Target: an EscG/YscG/SsaH family type III secretion system needle protein co-chaperone from Pseudomonadota. The sequence may be only one domain of it.

Target sequence: MSPPSFPRLIVELSFAAVSQRLRPEVKEILAALPDWIDDPQQLARCEAMLLYSLGRYRAAAKRLAKLSADDCVQLRGLVLMKTQQMPNSLTPPESCS

Starting binder, the first baseline: MKAEEILKRFEEFLEEHKENPPKYDKRLRRIMERVAKALKENPEDFFKSPELAKIYEEFMKELEKKELQ

The two are predicted to dock like this:
């Protein structure tokens, strides 16, 4: 197994597109991911990362909610931080999130 | 970071599947070609964000676990 698996290649492509700030390509990858990744956990991880890179933090949080709390800890922290910087986007004034 | 290694993997994939794409589609080829070009033009730090690098390592660790199964 010298060559990378197909899911690994897709993850590498996604991170490369994000790191190069290629927003149109990031959007195209996001739209195509369900056709390329069969494992629902890998799909959710990759979608969440791409959505985060596009500034779609609530959508990223929805994808992460499909995963166990121990999955994607670093990404979860970043998404949570961003959603807390968006007052009144989630809940009424009595709630904290 | 490892931009050259990733670029080499993209180029090998594109060469291997240029004629027979059972999992290959024209979207993937087009996107990978554009991303590979950008990496070649900007061979600086593959990850300029330390946060992105940490997420990458986290993702790769999960992929390795699955591949060992």
């Amino acid at each position: 197994m010298s060559p990378p698996s197909f899911p690994r290649l897709i993850v590498e492509l996604s991170f490369a597109a994000v790191s190069q700030r290629l927003r149109p390509e990031v959007k195209e990858i996001l739209a195509a991911l369900p056709d390329w990744i069969d494992d629902p956990q890998q799909l959710a991880r990759c979608e969440a990362m791409l959505l985060y890179s596009l500034g779609r933090y609530r959508a990223a949080a929805k994808r992460l909610a499909k995963l166990s709390a121990d999955d994607c800890v670093q990404l979860r922290g970043l998404v949570l931080m961003k959603t807390q910087q968006m007052p009144n986007s989630l809940t009424p004034p009595e709630s904290c999130s | 970071m490892k931009a050259e290694e990733i670029l080499k993997r993209f180029e090998e994939f594109l060469e291997e599947h240029k004629e027979n794409p059972p999992k290959y589609d024209k979207r993937l080829r087009r996107i990978m070609e554009r991303v590979a070009k950008a990496l070649k033009e900007n061979p600086e730090d593959f990850f300029k964000s330390p946060e992105l690098a940490k997420i990458y390592e986290e993702f790769m660790k999960e992929l390795e676990k699955k591949e060992l199964q």

Every structure here is a computed model, and every effect on binding is a calculated interface score rather than a laboratory measurement.

### Round 1: N42Q

The change swapped asparagine for the longer glutamine at N42, in the loop between the binder's second and third helices. The calculation was indifferent, so the baseline stayed as it was. N42 had only grazed target Q20. Q42 made a hydrogen bond to Q20, but through its backbone, which every amino acid has. That may be why the new side chain counted for little.

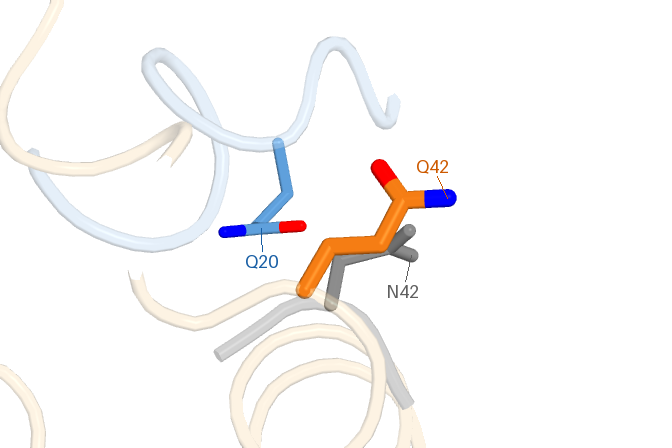
Close-up of N42Q, with the old side chain in gray, the new one in orange and target residue Q20 in blue. Here and below, any dashes link polar atoms that lie close in one sampled model; the text counts only contacts that most of the models share.

### Round 2: F13L, A38N, F59W

Three changes were made together: F13L on the first helix, A38N on the second and F59W on the third. The set was strongly disfavored by the calculation, and the baseline was kept. F13 had packed against target F6 and L9, while L13 reached only L9. N38 touched the same target residues as A38 had, Q20 and L22. W59 kept most of F59's neighbors, giving up C72 and gaining C46. Nearby, the binder's E62 lost its salt bridge to target R45. The smaller side chain at 13 and the polar one beside L22 may both have hurt, but the round cannot divide the blame among the three.

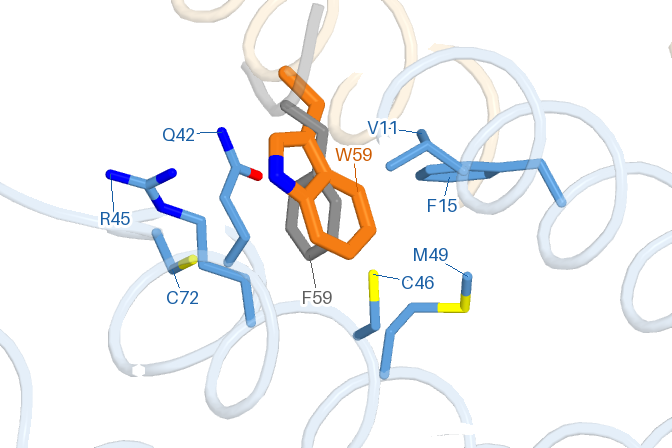
Close-up of F59W, with target residues V11, F15, Q42, R45, C46, M49 and C72.

### Round 3: L63V

This single change trimmed a leucine on the third helix to valine. Predicted affinity increased, and L63V joined the baseline. The gain did not come from position 63 itself: L63 had packed on target R8, V11 and Q42, and V63 kept only R8. The improvement showed in its neighbors. The binder's E67 picked up a salt bridge to R8 and packed on S5, and F59 added a contact with L75. A plausible reading is that the smaller side chain let these neighbors settle more favorably.

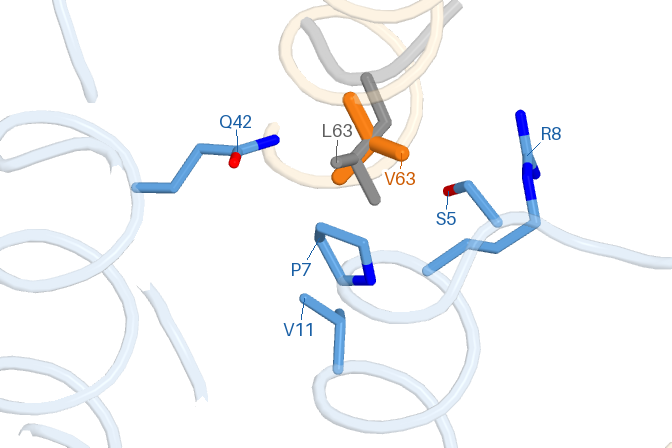
Close-up of L63V, with target residues S5, P7, R8, V11 and Q42.

### Round 4: Y24N

The change replaced a tyrosine with asparagine in the loop joining the first two helices. It made no real difference to predicted affinity, and the baseline was left alone. Y24 had no steady contact with the target. N24 hydrogen-bonded to target D35 and packed on D35 and W36. Next door, the binder's K23 exchanged a salt bridge with target D38 for one with D35 and let go of F6. The new contacts may simply have been offset by this reshuffling.

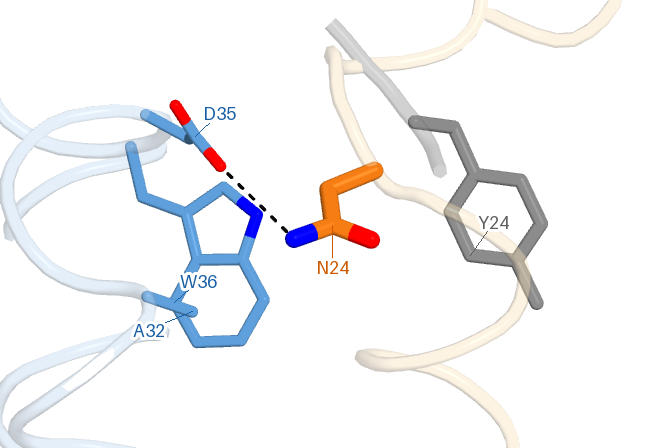
Close-up of Y24N, with the old binder laid onto the new pose and target residues A32, D35 and W36.

### Round 5: N42H, E62K, E67D

One loop change, N42H, was joined by two on the third helix, E62K and E67D. Predicted affinity decreased, and the baseline stood. H42 gained a backbone hydrogen bond to target Q20. E62 had formed a salt bridge with target R45, though it also sat near the like-charged D71. K62 turned the R45 pairing into a meeting of two positive charges. E67 had reached both S5 and R8, whereas the shorter D67 kept its hydrogen bond to S5 and lost the salt bridge to R8. Weaker charge pairing is the likeliest reason, though the two helix changes cannot be told apart.

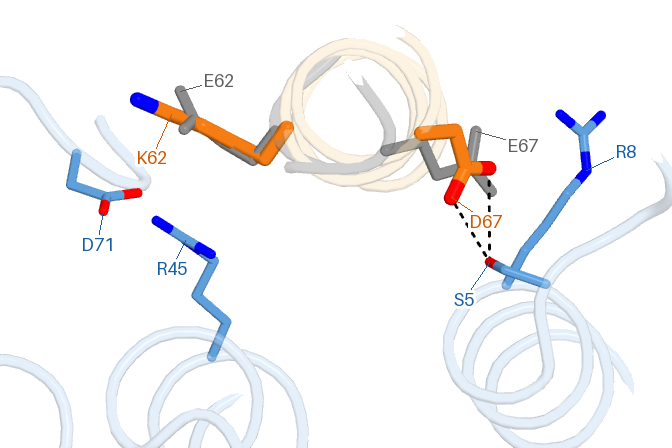
Close-up of E62K and E67D, with target residues S5, R8, R45 and D71.

### Round 6: L28I, L52F, I55L, E62K

Four changes came together: L28I on the second helix, and L52F, I55L and E62K on the third. The calculation disfavored them as a group, so none was carried forward. The direct contacts were hardly poorer. I28 kept target F6 and W36 and added I10, F52 touched the same three residues as L52, and L55 traded L78 for Q74. K62 lost the salt bridge to R45 but made one with D71. Farther away, the binder's K23 lost its contacts with F6 and D38, and D25 its hydrogen bond to W36. The contacts do not clearly account for the result.

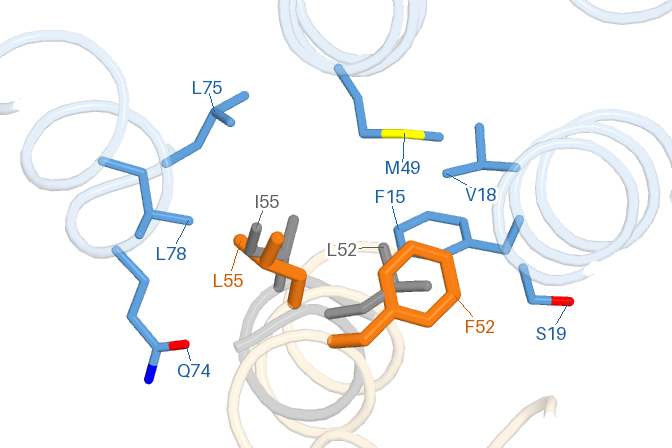
Close-up of I55L and L52F, with target residues F15, V18, S19, M49, Q74, L75 and L78.

### Round 7: F46Y, I55S, E67D

F46Y altered the loop before the third helix, while I55S and E67D altered that helix. Together they were strongly disfavored, and the baseline did not move. Y46 still packed on target A16 and added S19. I55 had packed on F15, L75 and L78, but S55 held only F15. D67 again kept S5 and lost the salt bridge to R8. Putting a small polar serine where a greasy side chain had met leucines is a likely cause, though the other two changes may have contributed.

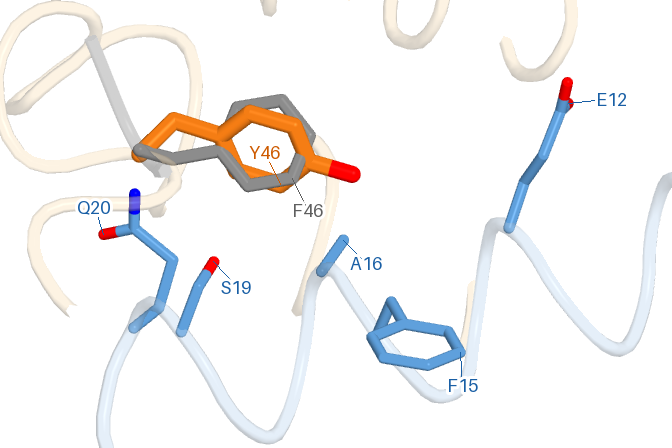
Close-up of F46Y, with target residues E12, F15, A16, S19 and Q20.

### Round 8: R27F, R34Q, E58D

The second helix took R27F and R34Q, and the third took E58D. Predicted affinity decreased, and the baseline was retained. R27 had paired with target D35, while F27 packed on E28, A32 and W36 instead. R34 had made salt bridges to E25 and E28, but Q34 only packed on E25. E58 had hydrogen-bonded to the target's backbone at V73 and Q74, and the shorter D58 barely reached Q74. The shared thread is lost polar and charged pairing, which probably outweighed the new aromatic contacts, but no single change can be singled out.

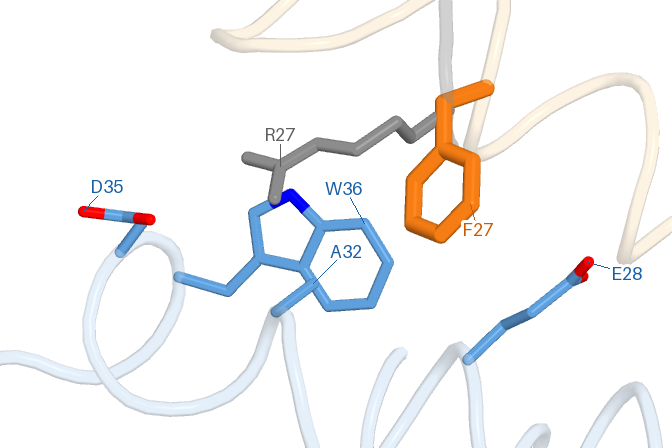
Close-up of R27F, with target residues E28, A32, D35 and W36.

### Round 9: N42Q, Y56A, E67A

N42Q returned in the loop, alongside Y56A and E67A on the third helix. The calculation disfavored the set, and the baseline remained. Q42 again formed a backbone hydrogen bond to target Q20. A56 still touched F15, as Y56 had, but with a much smaller side chain. A67 lost everything E67 had offered: the hydrogen bond to S5, the packing there and the salt bridge to R8. Since N42Q alone had been neutral on an earlier baseline, suspicion falls on the two alanines, without separating them.

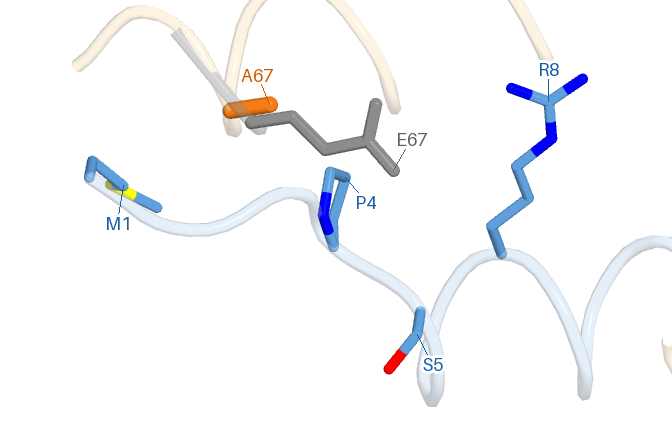
Close-up of E67A, with target residues M1, P4, S5 and R8.

### Round 10: R9H, L39I, E51L, E62K

R9H sat on the first helix, L39I on the second, and E51L and E62K on the third. The combination was favored by the calculation, and all four changes entered the baseline. H9 stayed packed on target P4 and E12, with a hydrogen bond to E12 in place of R9's salt bridge. I39 touched A16 and Q20 more lightly than L39 had. L51 kept L78 and added Q74. K62 moved its salt bridge from R45 to D71 while remaining near the like-charged R45. Greasier contact from L51 may have helped, but the gain belongs to the group. E62K had also been part of two losing sets, so its own effect is unclear.

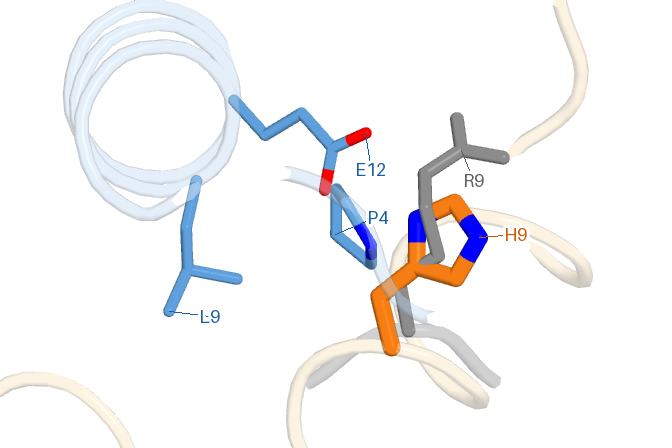
Close-up of R9H, with target residues P4, L9 and E12.

### Round 11: F59K

This lone change put a lysine in place of the third helix's F59. It was strongly disfavored, and the baseline was unchanged. F59 had packed among target F15, R45, C46, M49 and C72. K59 kept only R45 and C46, losing F15, M49 and C72. A charged, flexible chain is probably a poor substitute for an aromatic ring in this largely nonpolar setting. Because nothing else was altered, the loss can be assigned to this position.

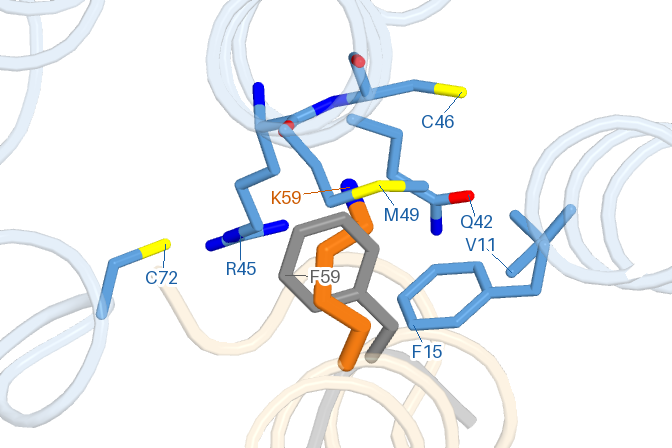
Close-up of F59K, with target residues V11, F15, Q42, R45, C46, M49 and C72.

### Round 12: L28A

Here a leucine on the second helix was cut back to alanine. Predicted affinity decreased, and L28 stayed in the baseline. L28 had packed on target F6 and W36, while A28 reached only W36. The binder's F10 also lost its contact with A16. The likely reason is size: alanine is too small to fill the space between those two aromatic residues.

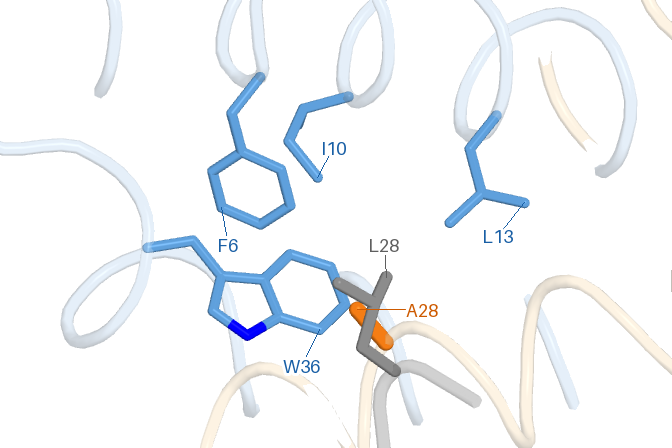
Close-up of L28A, with target residues F6, I10, L13 and W36.

### Round 13: M60I

The change exchanged one nonpolar side chain for another on the third helix. The calculation saw the two as roughly equal, and the baseline kept M60. M60 had packed on target R8, V11 and E12, and I60 held on to R8 and V11. Around it, the binder's E67 lost its salt bridge to R8 while E64 gained one. Similar greasy character probably explains the tolerance.

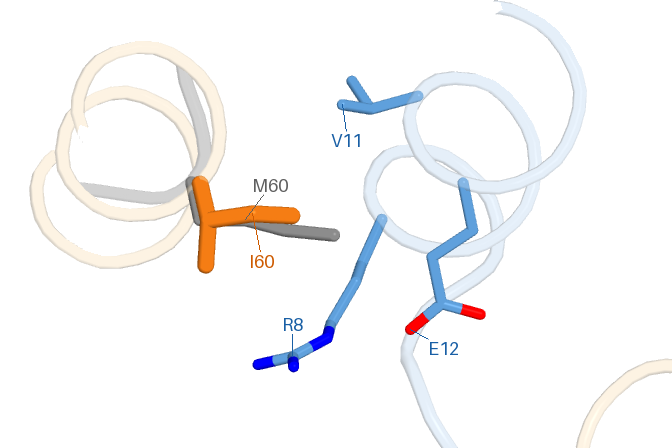
Close-up of M60I, with target residues R8, V11 and E12.

### Round 14: D25I, V35W, I55M

D25I and V35W fell on the second helix and I55M on the third. As a set they were strongly disfavored, leaving the baseline in place. D25 had barely touched target W36, and I25 touched nothing steadily. V35 had packed on L13, A16, A17, L22 and E25, but the much larger W35 lost A17 and E25. M55 kept F15 and Q74 and added L75. Meanwhile the binder's F10 lost its contacts with E12, L13 and A16. Tryptophan may be too bulky for the spot valine filled, though the three changes were never separated.

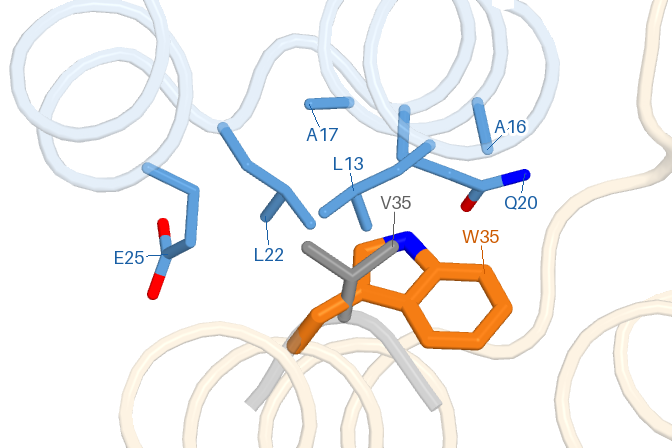
Close-up of V35W, with target residues L13, A16, A17, Q20, L22 and E25.

### Round 15: F10L

A single change on the first helix turned phenylalanine into leucine. The calculation disfavored it, and F10 was kept in the baseline. F10 had packed on target L9, E12, L13 and A16, whereas L10 held only L13. Both side chains are nonpolar, so the loss probably reflects the missing breadth of the aromatic ring.

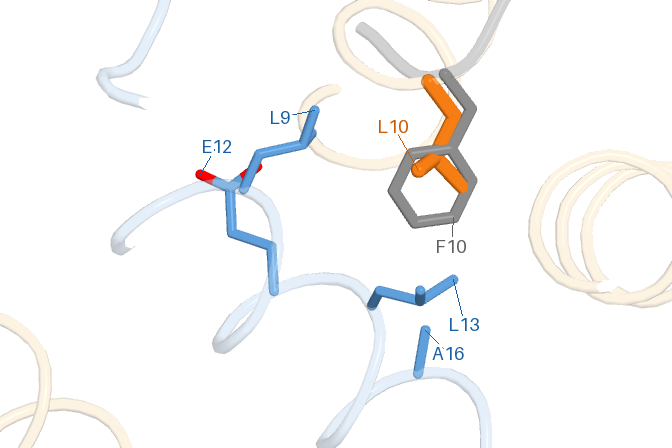
Close-up of F10L, with target residues L9, E12, L13 and A16.

### Round 16: Y24N, N42H, D45N

Three loop changes were combined: Y24N between the first and second helices, and N42H and D45N between the second and third. Predicted affinity increased, and all three became part of the baseline. N24 hydrogen-bonded to target D35 and packed on D35 and W36, where Y24 had made no steady contact. H42 kept the backbone hydrogen bond to Q20 that N42 already had. D45 gave up a backbone hydrogen bond to S19 and a salt bridge to R21, leaving N45 with only light touches. The new contacts at 24 may have helped, yet Y24N alone had been neutral on an earlier baseline, so the contacts leave the gain partly unexplained.

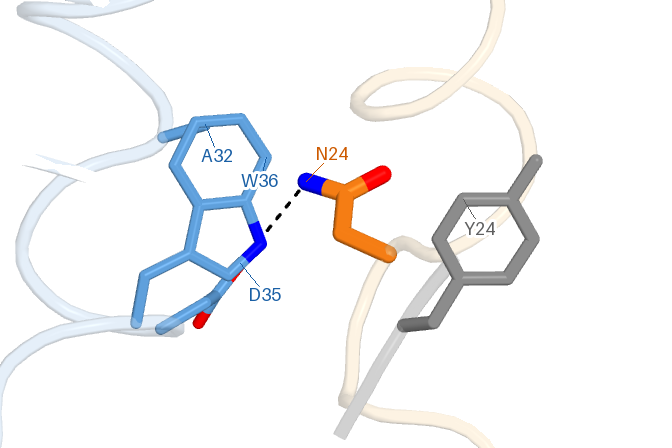
Close-up of Y24N, with the old binder laid onto the new pose and target residues A32, D35 and W36.

### Round 17: F47L, Y56Q, K62V

F47L changed the loop before the third helix, and Y56Q and K62V changed the helix itself. The trio was strongly disfavored, and the baseline held. F47 had packed on target F15, while L47 lost that and formed a backbone hydrogen bond to S19. Y56 had covered V11, E12 and F15, but Q56 kept only F15. V62 still packed on R45, now without a like charge beside it. Losing two aromatic rings near F15 is the likeliest cause, although their shares cannot be separated.

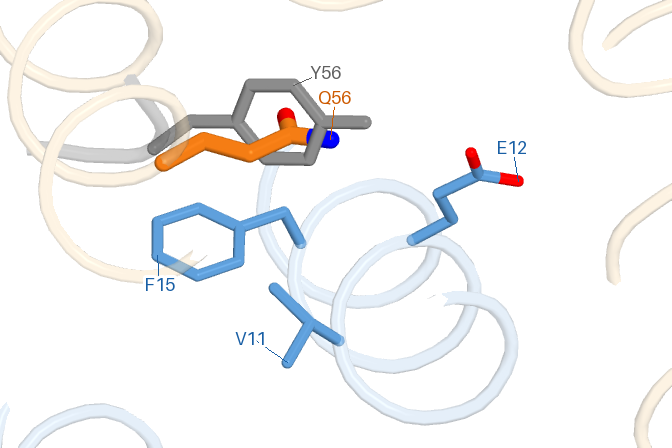
Close-up of Y56Q, with target residues V11, E12 and F15.

### The final design

The best design overall was the baseline set in round 16. It carried eight changes from the start: R9H, Y24N, L39I, N42H, D45N, E51L, E62K and L63V. The calculation strongly favored it over the starting binder.

Final binder sequence: MKAEEILKHFEEFLEEHKENPPKNDKRLRRIMERVAKAIKEHPENFFKSPLLAKIYEEFMKKVEKKELQ

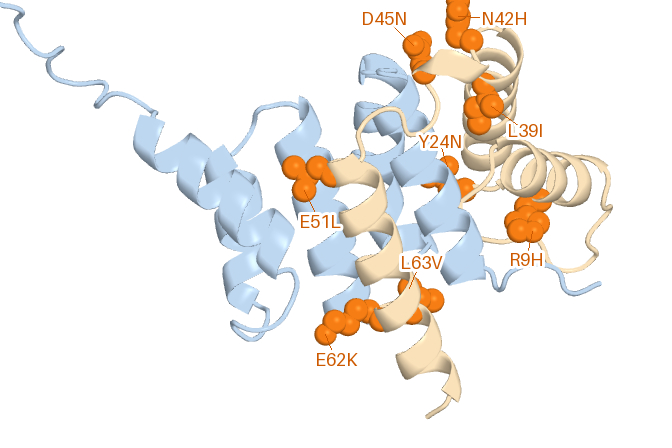
The whole final complex, with the target in pale blue, the binder in pale orange and the side chains that differ from the start shown as orange spheres.

### What this target wants from a binder

The predictions favored a broad nonpolar face supported by charge pairs at its edges. The clearest evidence came from changes made alone. Position 10 did better with phenylalanine than leucine against target L9, E12, L13 and A16. Position 59 needed phenylalanine rather than lysine near F15, M49 and C72. Position 28 needed leucine's bulk, not alanine, against F6 and W36. Position 60 accepted methionine or isoleucine, and position 63 preferred valine to leucine, so bigger was not always better.

Grouped changes gave softer guidance. They favored keeping F13, V35, I55 and Y56, and they warned against polar or shrunken side chains there and against tryptophan at 35. They also supported arginines at 27 and 34, facing the target's acidic E25, E28 and D35, and glutamates at 58 and 67, the first reaching the backbone around V73 and the second S5 and R8.

Some positions stayed open. Lysine at 62 appeared in both losing and winning sets. Asparagine at 24 was neutral alone and favored in company, and position 42 touched the target mainly through its backbone. The predictions favor filling the greasy surface with well-fitted nonpolar and aromatic side chains, matching charges around it, and avoiding lysine, serine or alanine where that surface is covered.